# Designing a minibinder for a DUF1934 domain-containing protein

The target is a DUF1934 domain-containing protein from Bacillota.

Target sequence: MAKIPIRIHMISNDTVQDFETFGIYDANLGILKYVDCDSSKTHVLLDFHNGTLTRENKDIKFILTFDINKDKILNCKLKEMNQILSFNLKTISLEQQEHLFRVSYEIIVERETISKIYYEINY

Starting binder sequence: MDLLEKLVEGLSPEQRKKFAAAFVSLISMLKGPSDVDYEEFKEEAEKYEDDPEEFRKFLRWAKDNI

A model of the two together, with the target as the first chain:
């Protein structure tokens, strides 16, 4: 594992976020981990082999599985209540290059798109 | 979001406090980052913990405004 500089660019509906930080990268395992810039210090794990993005803080654990061929179930665990909420996840585009990961996806509840997200990491 | 309202149905005041603590994180992860201060939101939500109907109204307002 190596500590590397990374840049995150995220567009969520009408909001744009850019920030730079350090991540822990393991090229053999295909894993990148970092801490988000939000107030709850969300821990992010990007698994390039499985195509998953996990976001976790003290309150919730949020797992996205990306697949451009098939809609997936997005599970959100509410830790203190020991409950799981499930949403539909539609992957619009997914690209993995050397030192670049980018994905566009939608979160859908009862056939209504509630979020459109573009997420990009330069690592 | 009807699912979120159904999840809060029948909760105790203590469980509503726990749900409110997770709510901003859930909305931020679903809709993207917001300017909402997590601690200020939790403090505001505490005002409604003893009243299930007012708690649901507060969360519905929050979903539409944060």
């Amino acid at each position: 594992m190596a500590k590397i500089p990374i840049r995150i660019h995220m567009i969520s509906n009408d909001t744009v976020q850019d920030f730079e930080t350090f991540g822990i990268y393991d090229a053999n395992l295909g894993i990148l981990k970092y801490v988000d810039c939000d107030s709850s210090k969300t821990h992010v794990l990007l698994d390039f082999h499985n195509g998953t993005l996990t976001r976790e803080n003290k309150d919730i654990k949020f797992i996205l599985t990306f697949d451009i061929n098939k809609d997936k179930i997005l599970n959100c665990k509410l830790k203190e209540m020991n409950q799981i909420l499930s949403f539909n996840l539609k992957t619009i585009s997914l690209e993995q290059q050397e030192h670049l990961f980018r994905v566009s996806y939608e979160i859908i509840v009862e056939r209504e798109t509630i979020s459109k997200i573009y997420y990009e990491i330069n690592y | 979001m009807d699912l979120l309202e159904k999840l809060v149905e029948g909760l105790s005041p203590e469980q509503r406090k726990k749900f409110a603590a997770a709510f901003v994180s859930l909305i931020s992860m679903l809709k993207g980052p917001s300017d909402v201060d997590y601690e200020e939101f939790k403090e505001e939500a505490e005002k409604y913990e003893d009243d299930p109907e007012e708690f649901r109204k507060f969360l519905r307002w929050a979903k539409d405004n944060i």

All structures and outcomes here are computed predictions, untested by experiment.

## Trial 1: Lys18Met, Ala22Leu, Tyr38Phe

Should you expect these binder mutations to boost binding over the reference, the best design so far? No, the prediction is a decline, so the starting design stays. Binder Lys18 and Tyr38 originally rest against target Glu80 and Ser40, respectively, while binder Ala22 grazes target Leu78. The variant cannot be placed reliably, leaving the cause unclear.

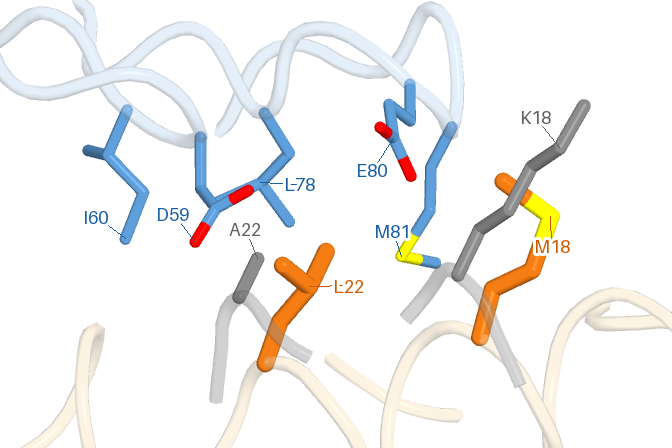
Ala22Leu and Lys18Met near target Leu78, Glu80 and Met81, with old side chains gray, new ones orange and target residues blue. Here and below, any dashes link polar atoms that lie close in one sampled model; the text follows the consensus of the predictions, so the two can differ.

## Trial 2: Leu3Glu, Ser25Lys, Ser34Lys

In what direction, if any, would these mutations move predicted binding? Upward, making this the reference. On binder helix 2, position 25 trades a hydrogen bond to target Asn57 for one to target Ser40 and a salt bridge with target Asp59. That charge pairing may help, since binder Glu3 and Lys34 only brush the target.

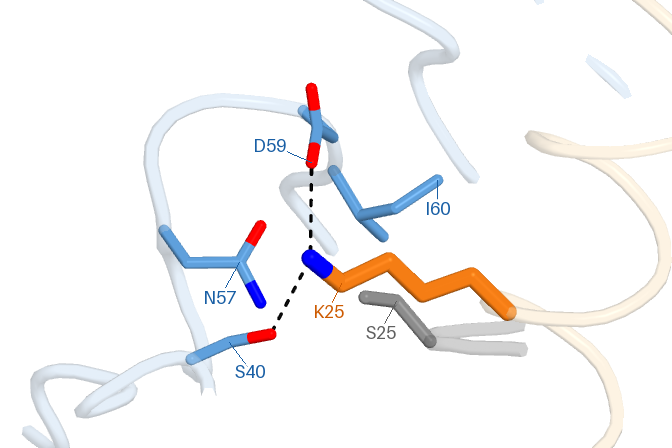
Ser25Lys with target Ser40, Asn57, Asp59 and Ile60.

## Trial 3: Phe23Tyr, Lys63Arg

Suppose someone claims this variant binds better than the reference. Do you agree? The prediction does, and both mutations are kept. Binder Tyr23 still touches target Leu85, and binder Arg63 preserves the salt bridge with target Glu112. Binder Ile27 now reaches target Phe87, but binder Arg60 loses its bridge to target Glu110, so the contacts offer no clear explanation.

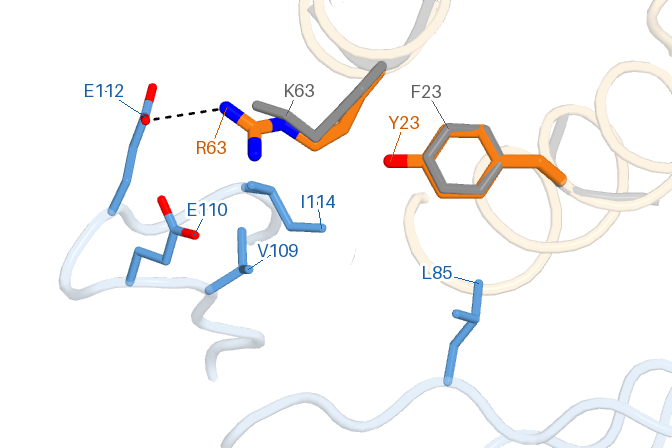
Lys63Arg and Phe23Tyr with target Leu85, Val109, Glu112 and Ile114.

## Trial 4: Lys25Tyr, Lys31Met, Arg60Asn

Is a boost likely here? No, predicted binding falls sharply, and the reference stands. Binder Tyr25 hydrogen-bonds to target Ser40 and Asn57 but gives up the bridge to target Asp59. Binder Met31 loses target Ile114, and binder Asn60 loses a bridge to target Glu112. Binder Leu26 and Met29 also leave target Phe62, so both charge pairing and packing may suffer.

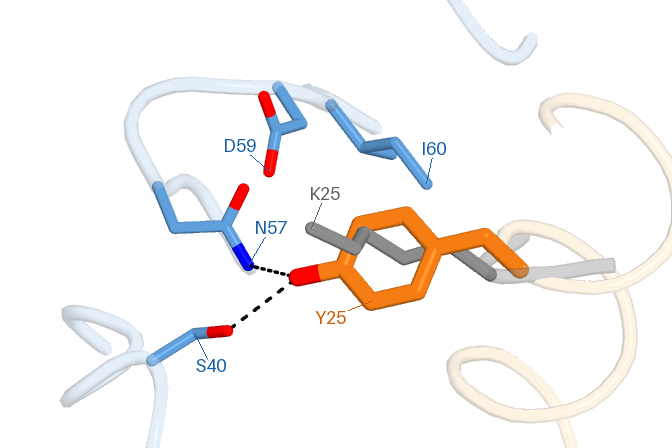
Lys25Tyr with target Ser40, Asn57, Asp59 and Ile60.

## Trial 5: Lys25Arg, Leu30Gln

Which way does this pair move predicted binding? Steeply downward, so it is dropped. The variant has no trustworthy pose to inspect. Arginine keeps the charge at binder position 25, whereas glutamine puts a polar amide where binder Leu30 meets target Phe62, Cys76 and Phe87. That mismatch is the likelier cause.

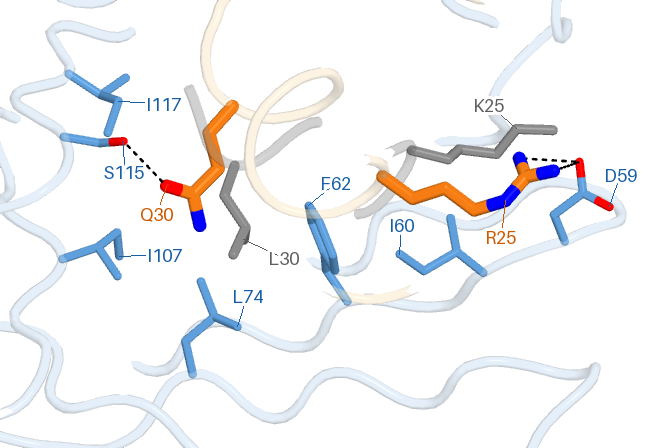
Leu30Gln and Lys25Arg near target Asp59, Ile60, Phe62 and Ile107.

## Trial 6: Leu7Val, Phe41Tyr

Would you agree that this variant beats the reference? It is predicted to, and it takes over. Binder Val7, on helix 1, touches target Gln83 just as leucine does, and binder position 41 has no lasting target contact either way. The contacts leave this gain unexplained.

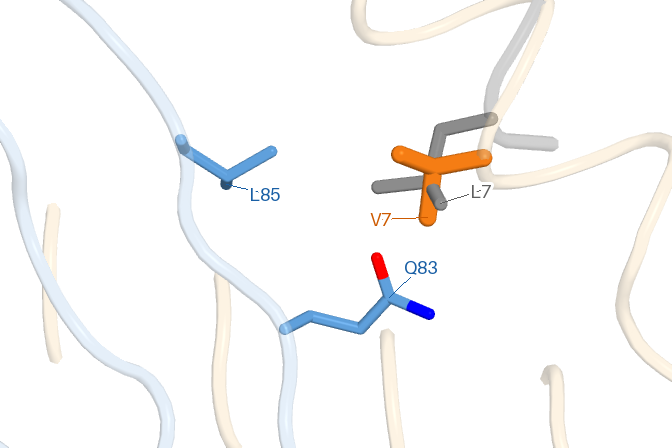
Leu7Val with target Gln83 and Leu85.

## Trial 7: Val7Leu, Leu30Trp, Arg60Tyr

Should you expect stronger binding from these three? No, expect a large decline, and none is kept. Binder Trp30 touches more of the target, adding Leu74, Ile107 and Ile114, but binder Leu26 and Ile27 lose target Leu85 and Phe87. The bulky ring may displace its neighbors. Meanwhile, binder Leu7 only skims target Gln83, and binder Tyr60 replaces a salt bridge to target Glu110 with a hydrogen bond.

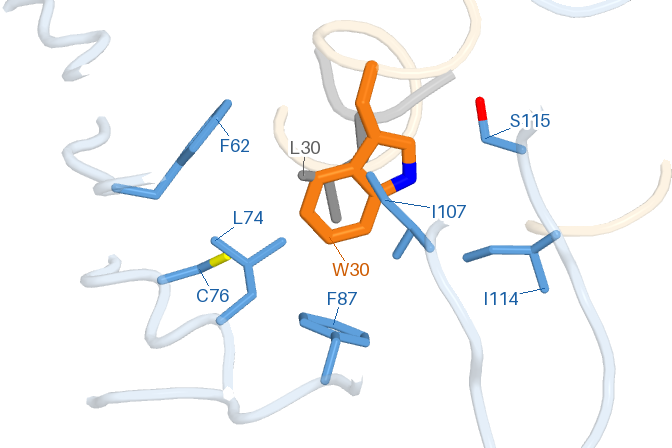
Leu30Trp with target Phe62, Leu74, Cys76, Phe87 and Ile107.

## Trial 8: Asp2Thr, Glu3Asn, Pro33Asn

Where do these mutations take predicted binding? Upward, giving a new reference. Binder Thr2 removes a negative charge near target Glu110, plausibly easing repulsion. Binder Asn3 hydrogen-bonds to the backbone of target Ile84 and Ser86, where glutamate bonds only to Ser86. The gain comes even though binder Asn33 gives up proline's contacts with target Met10 and Gln17.

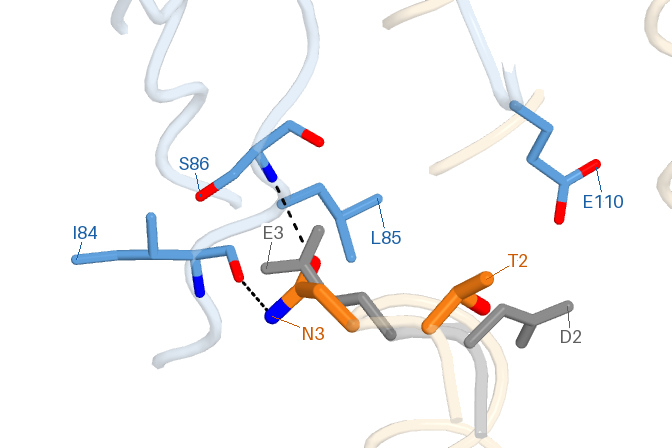
Glu3Asn and Asp2Thr with target Ile84, Leu85, Ser86 and Glu110.

## Trial 9: Asn3Glu, Ala22Leu, Phe55Met, Asp64Arg

Does a claim of better binding hold for this variant? In the prediction it does, and all four mutations carry forward. Binder Arg64 turns repulsion from target Glu112 into a salt bridge. Binder Leu22, also present in trial 1, extends alanine's contact with target Leu78 to Asp59 and Met81. Either could help. Binder Glu3 keeps the bond to the target Ser86 backbone, while binder position 55 remains off the interface.

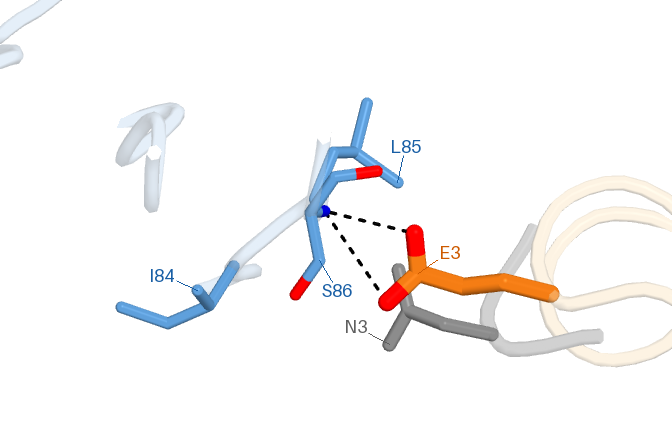
Asn3Glu with target Ile84, Leu85 and Ser86.

## Trial 10: Glu3Tyr, Leu30Val, Lys34Arg, Arg63Ser

Should this set boost binding? No, a decline is predicted, and the reference holds. The shorter binder Val30 no longer reaches target Cys76 or Phe87, and binder Ser63 loses target Val109 and a bridge to target Glu110. These losses are the likelier causes, because binder Tyr3 and Arg34 retain most of their predecessors' contacts.

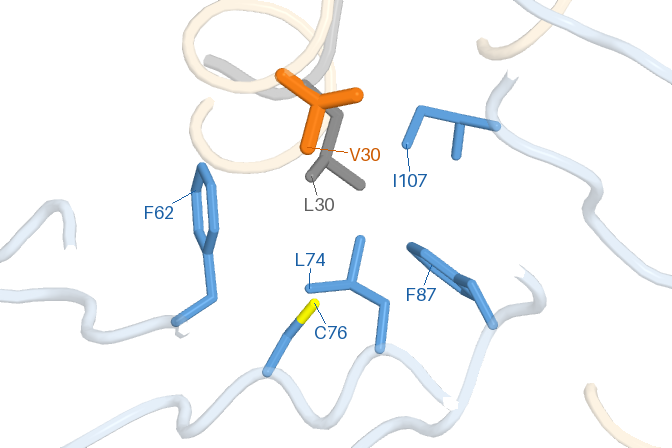
Leu30Val with target Phe62, Cys76, Phe87 and Ile107.

## Trial 11: Glu3Gln, Lys18Glu

In what direction, if any, does predicted binding move? It stays about level, so the reference remains. Binder Gln3 preserves the contacts with target Leu85 and Ser86. Binder Glu18 still touches target Met81 but replaces a salt bridge to target Glu80 with a like-charge pairing, suggesting that this bridge matters little.

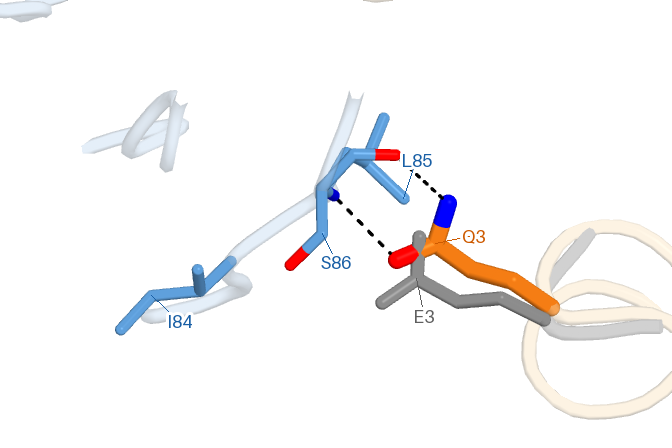
Glu3Gln with target Ile84, Leu85 and Ser86.

## Trial 12: Phe19Leu, Leu30Ala, Lys34Glu, Arg64Ile

This variant is said to bind better. Do you agree? The prediction says it binds worse, and it is set aside. Binder Leu19 loses target Leu78 and Leu85, and binder Ala30 scarcely reaches target Phe62, probably leaving the nonpolar surface underfilled. Binder Glu34 forfeits a bridge to target Asp36 and faces the like charge of target Asp38. Binder Ile64 loses the bridge to target Glu112.

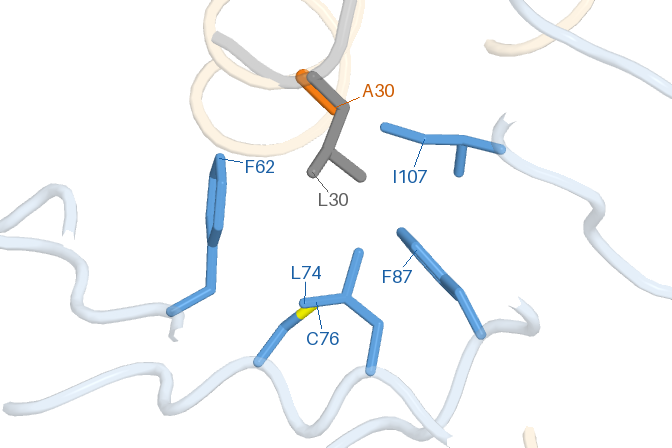
Leu30Ala with target Phe62, Cys76, Phe87 and Ile107.

## Trial 13: Met29Ser, Arg60His

Should you expect a boost from this pair? No, expect little change, and the reference stays. Binder Ser29 loses target Ile60 but keeps target Phe62 and hydrogen-bonds to target Arg55, perhaps an even trade. Binder His60 gives up the bridge to target Glu110, which appears dispensable here.

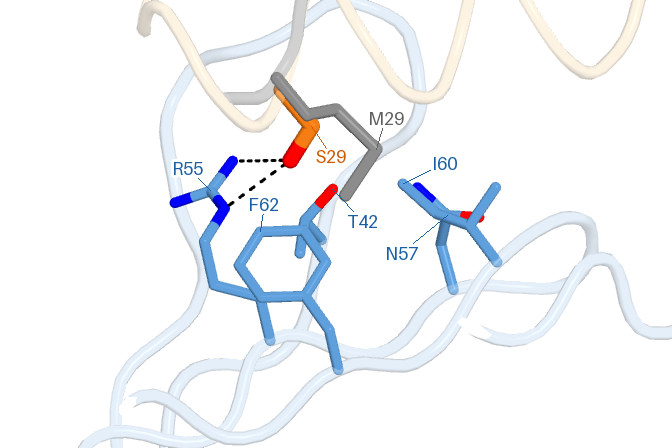
Met29Ser with target Arg55, Ile60 and Phe62.

## Trial 14: Leu11Phe, Lys18Trp, Lys31Leu, Lys34Tyr

Which way would these substitutions shift predicted binding? Far downward, so none is adopted. Binder Phe11 adds target Gln83, but binder Trp18 barely meets target Glu80, and binder Leu31 swaps target Ile114 for Ser115. Binder Tyr34 loses lysine's hold on target Gln17 and the acidic loop from Asp36 to Asp38. Binder Glu3 also leaves target Ser86, so the damage may be widespread.

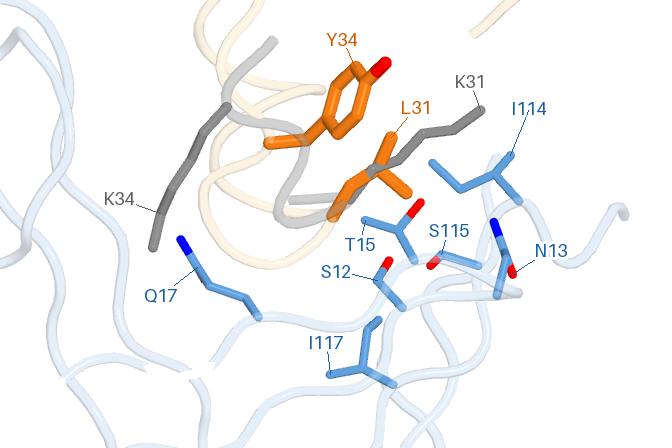
Lys31Leu and Lys34Tyr near target Ser12, Gln17, Ile114 and Ser115.

## Trial 15: Gly32Phe, Arg64Lys

Would you accept that this variant outdoes the reference? The prediction puts them about equal, so the reference is retained. In a binder loop, Phe32 adds packing against target Met10, Arg55 and Ile117. However, binder Lys64 loses the bridge to target Glu112, and binder Leu30 slips off target Cys76. Gains and losses may cancel.

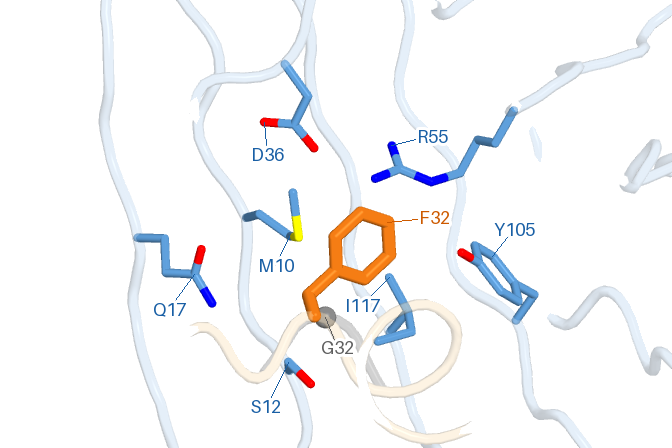
Gly32Phe with target Met10, Gln17, Arg55 and Ile117.

## Trial 16: Lys6Arg, Gly10Ala, Lys18Gln

Is a boost to be expected? No, predicted binding is about unchanged, as is the choice of reference. Binder positions 6 and 10 make no stable target contact before or after. Binder Gln18 replaces the bridge to target Glu80 with a hydrogen bond, again suggesting that positive charge is optional there.

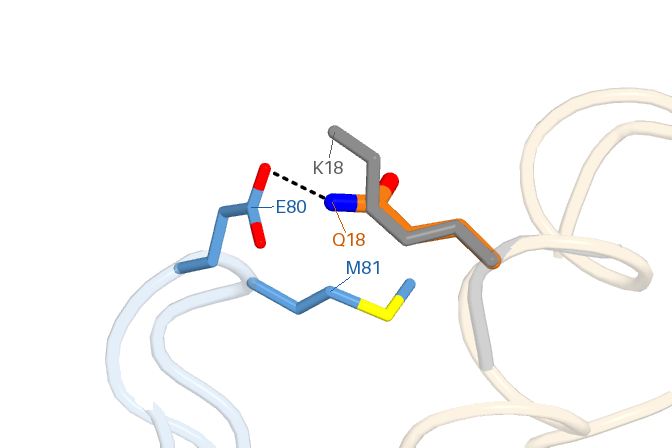
Lys18Gln with target Glu80 and Met81.

## Trial 17: Glu3Ala, Leu26Glu, Arg60Leu

How would these mutations move predicted binding? Sharply downward, and they are discarded. Binder Glu26 loses target Ile60 and Phe62 and sets a charge among target Leu78, Leu85 and Phe87, where shedding its water is probably costly. Binder Ala3 also loses target Leu85 and Ser86, and binder Leu60 loses the bridge to target Glu110.

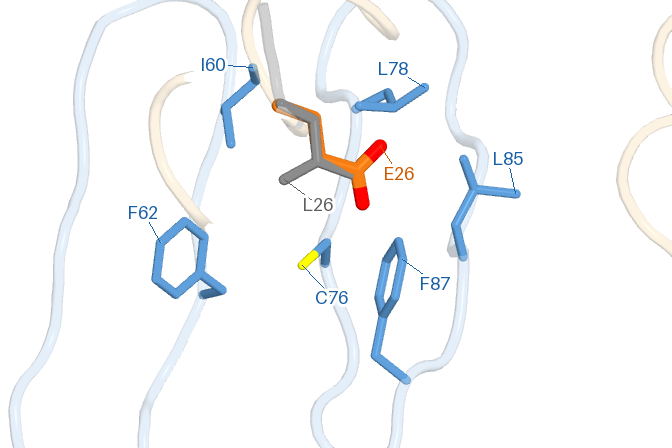
Leu26Glu with target Ile60, Phe62, Leu78, Leu85 and Phe87.

## What this target wants from a binder

The best design comes from trial 9. It has a confidently modelled interface and is predicted to bind far better than the starting design.

Final binder sequence: MTELEKVVEGLSPEQRKKFAALYVKLISMLKGNKDVDYEEYKEEAEKYEDDPEEMRKFLRWARRNI

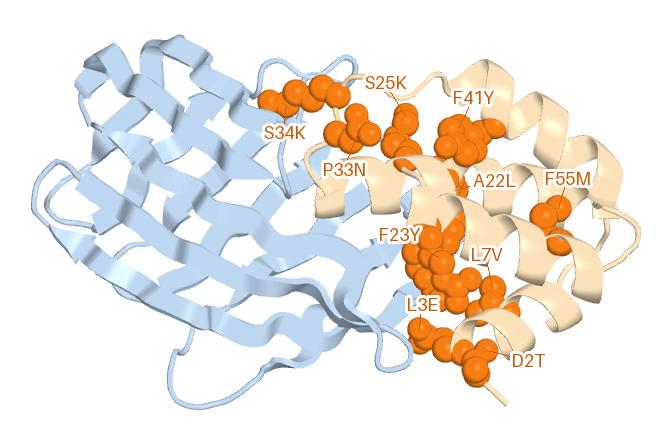
The final complex, with the target pale blue, the binder pale orange and side chains that differ from the start as orange spheres.

Because every trial combines mutations, preferences at single positions are inferences. The predictions favor a nonpolar core on binder helix 2. Binder Phe19, Leu22 and Tyr23 together cover target Leu78, Met81 and Leu85, while binder Leu26, Ile27 and Leu30 cover the patch around target Phe62, Cys76 and Phe87. Leucine looks best suited to position 30, where smaller, bulkier and polar replacements all appear in poorer designs.

Around this core, the predictions favor positive side chains facing the target's acidic loops: binder Lys25 by target Asp59, binder Lys34 by target Asp36, and binder Arg63 and Arg64 by target Glu110 and Glu112. At binder position 3, glutamate, asparagine or glutamine can bond to the target Ser86 backbone. Binder positions 18, 29 and 32 appear more tolerant.

The predictions argue against putting a charge at binder position 26, resizing Leu30, placing acidic residues beside the acidic loops, and replacing several of the interface's lysines and arginines with uncharged residues at once.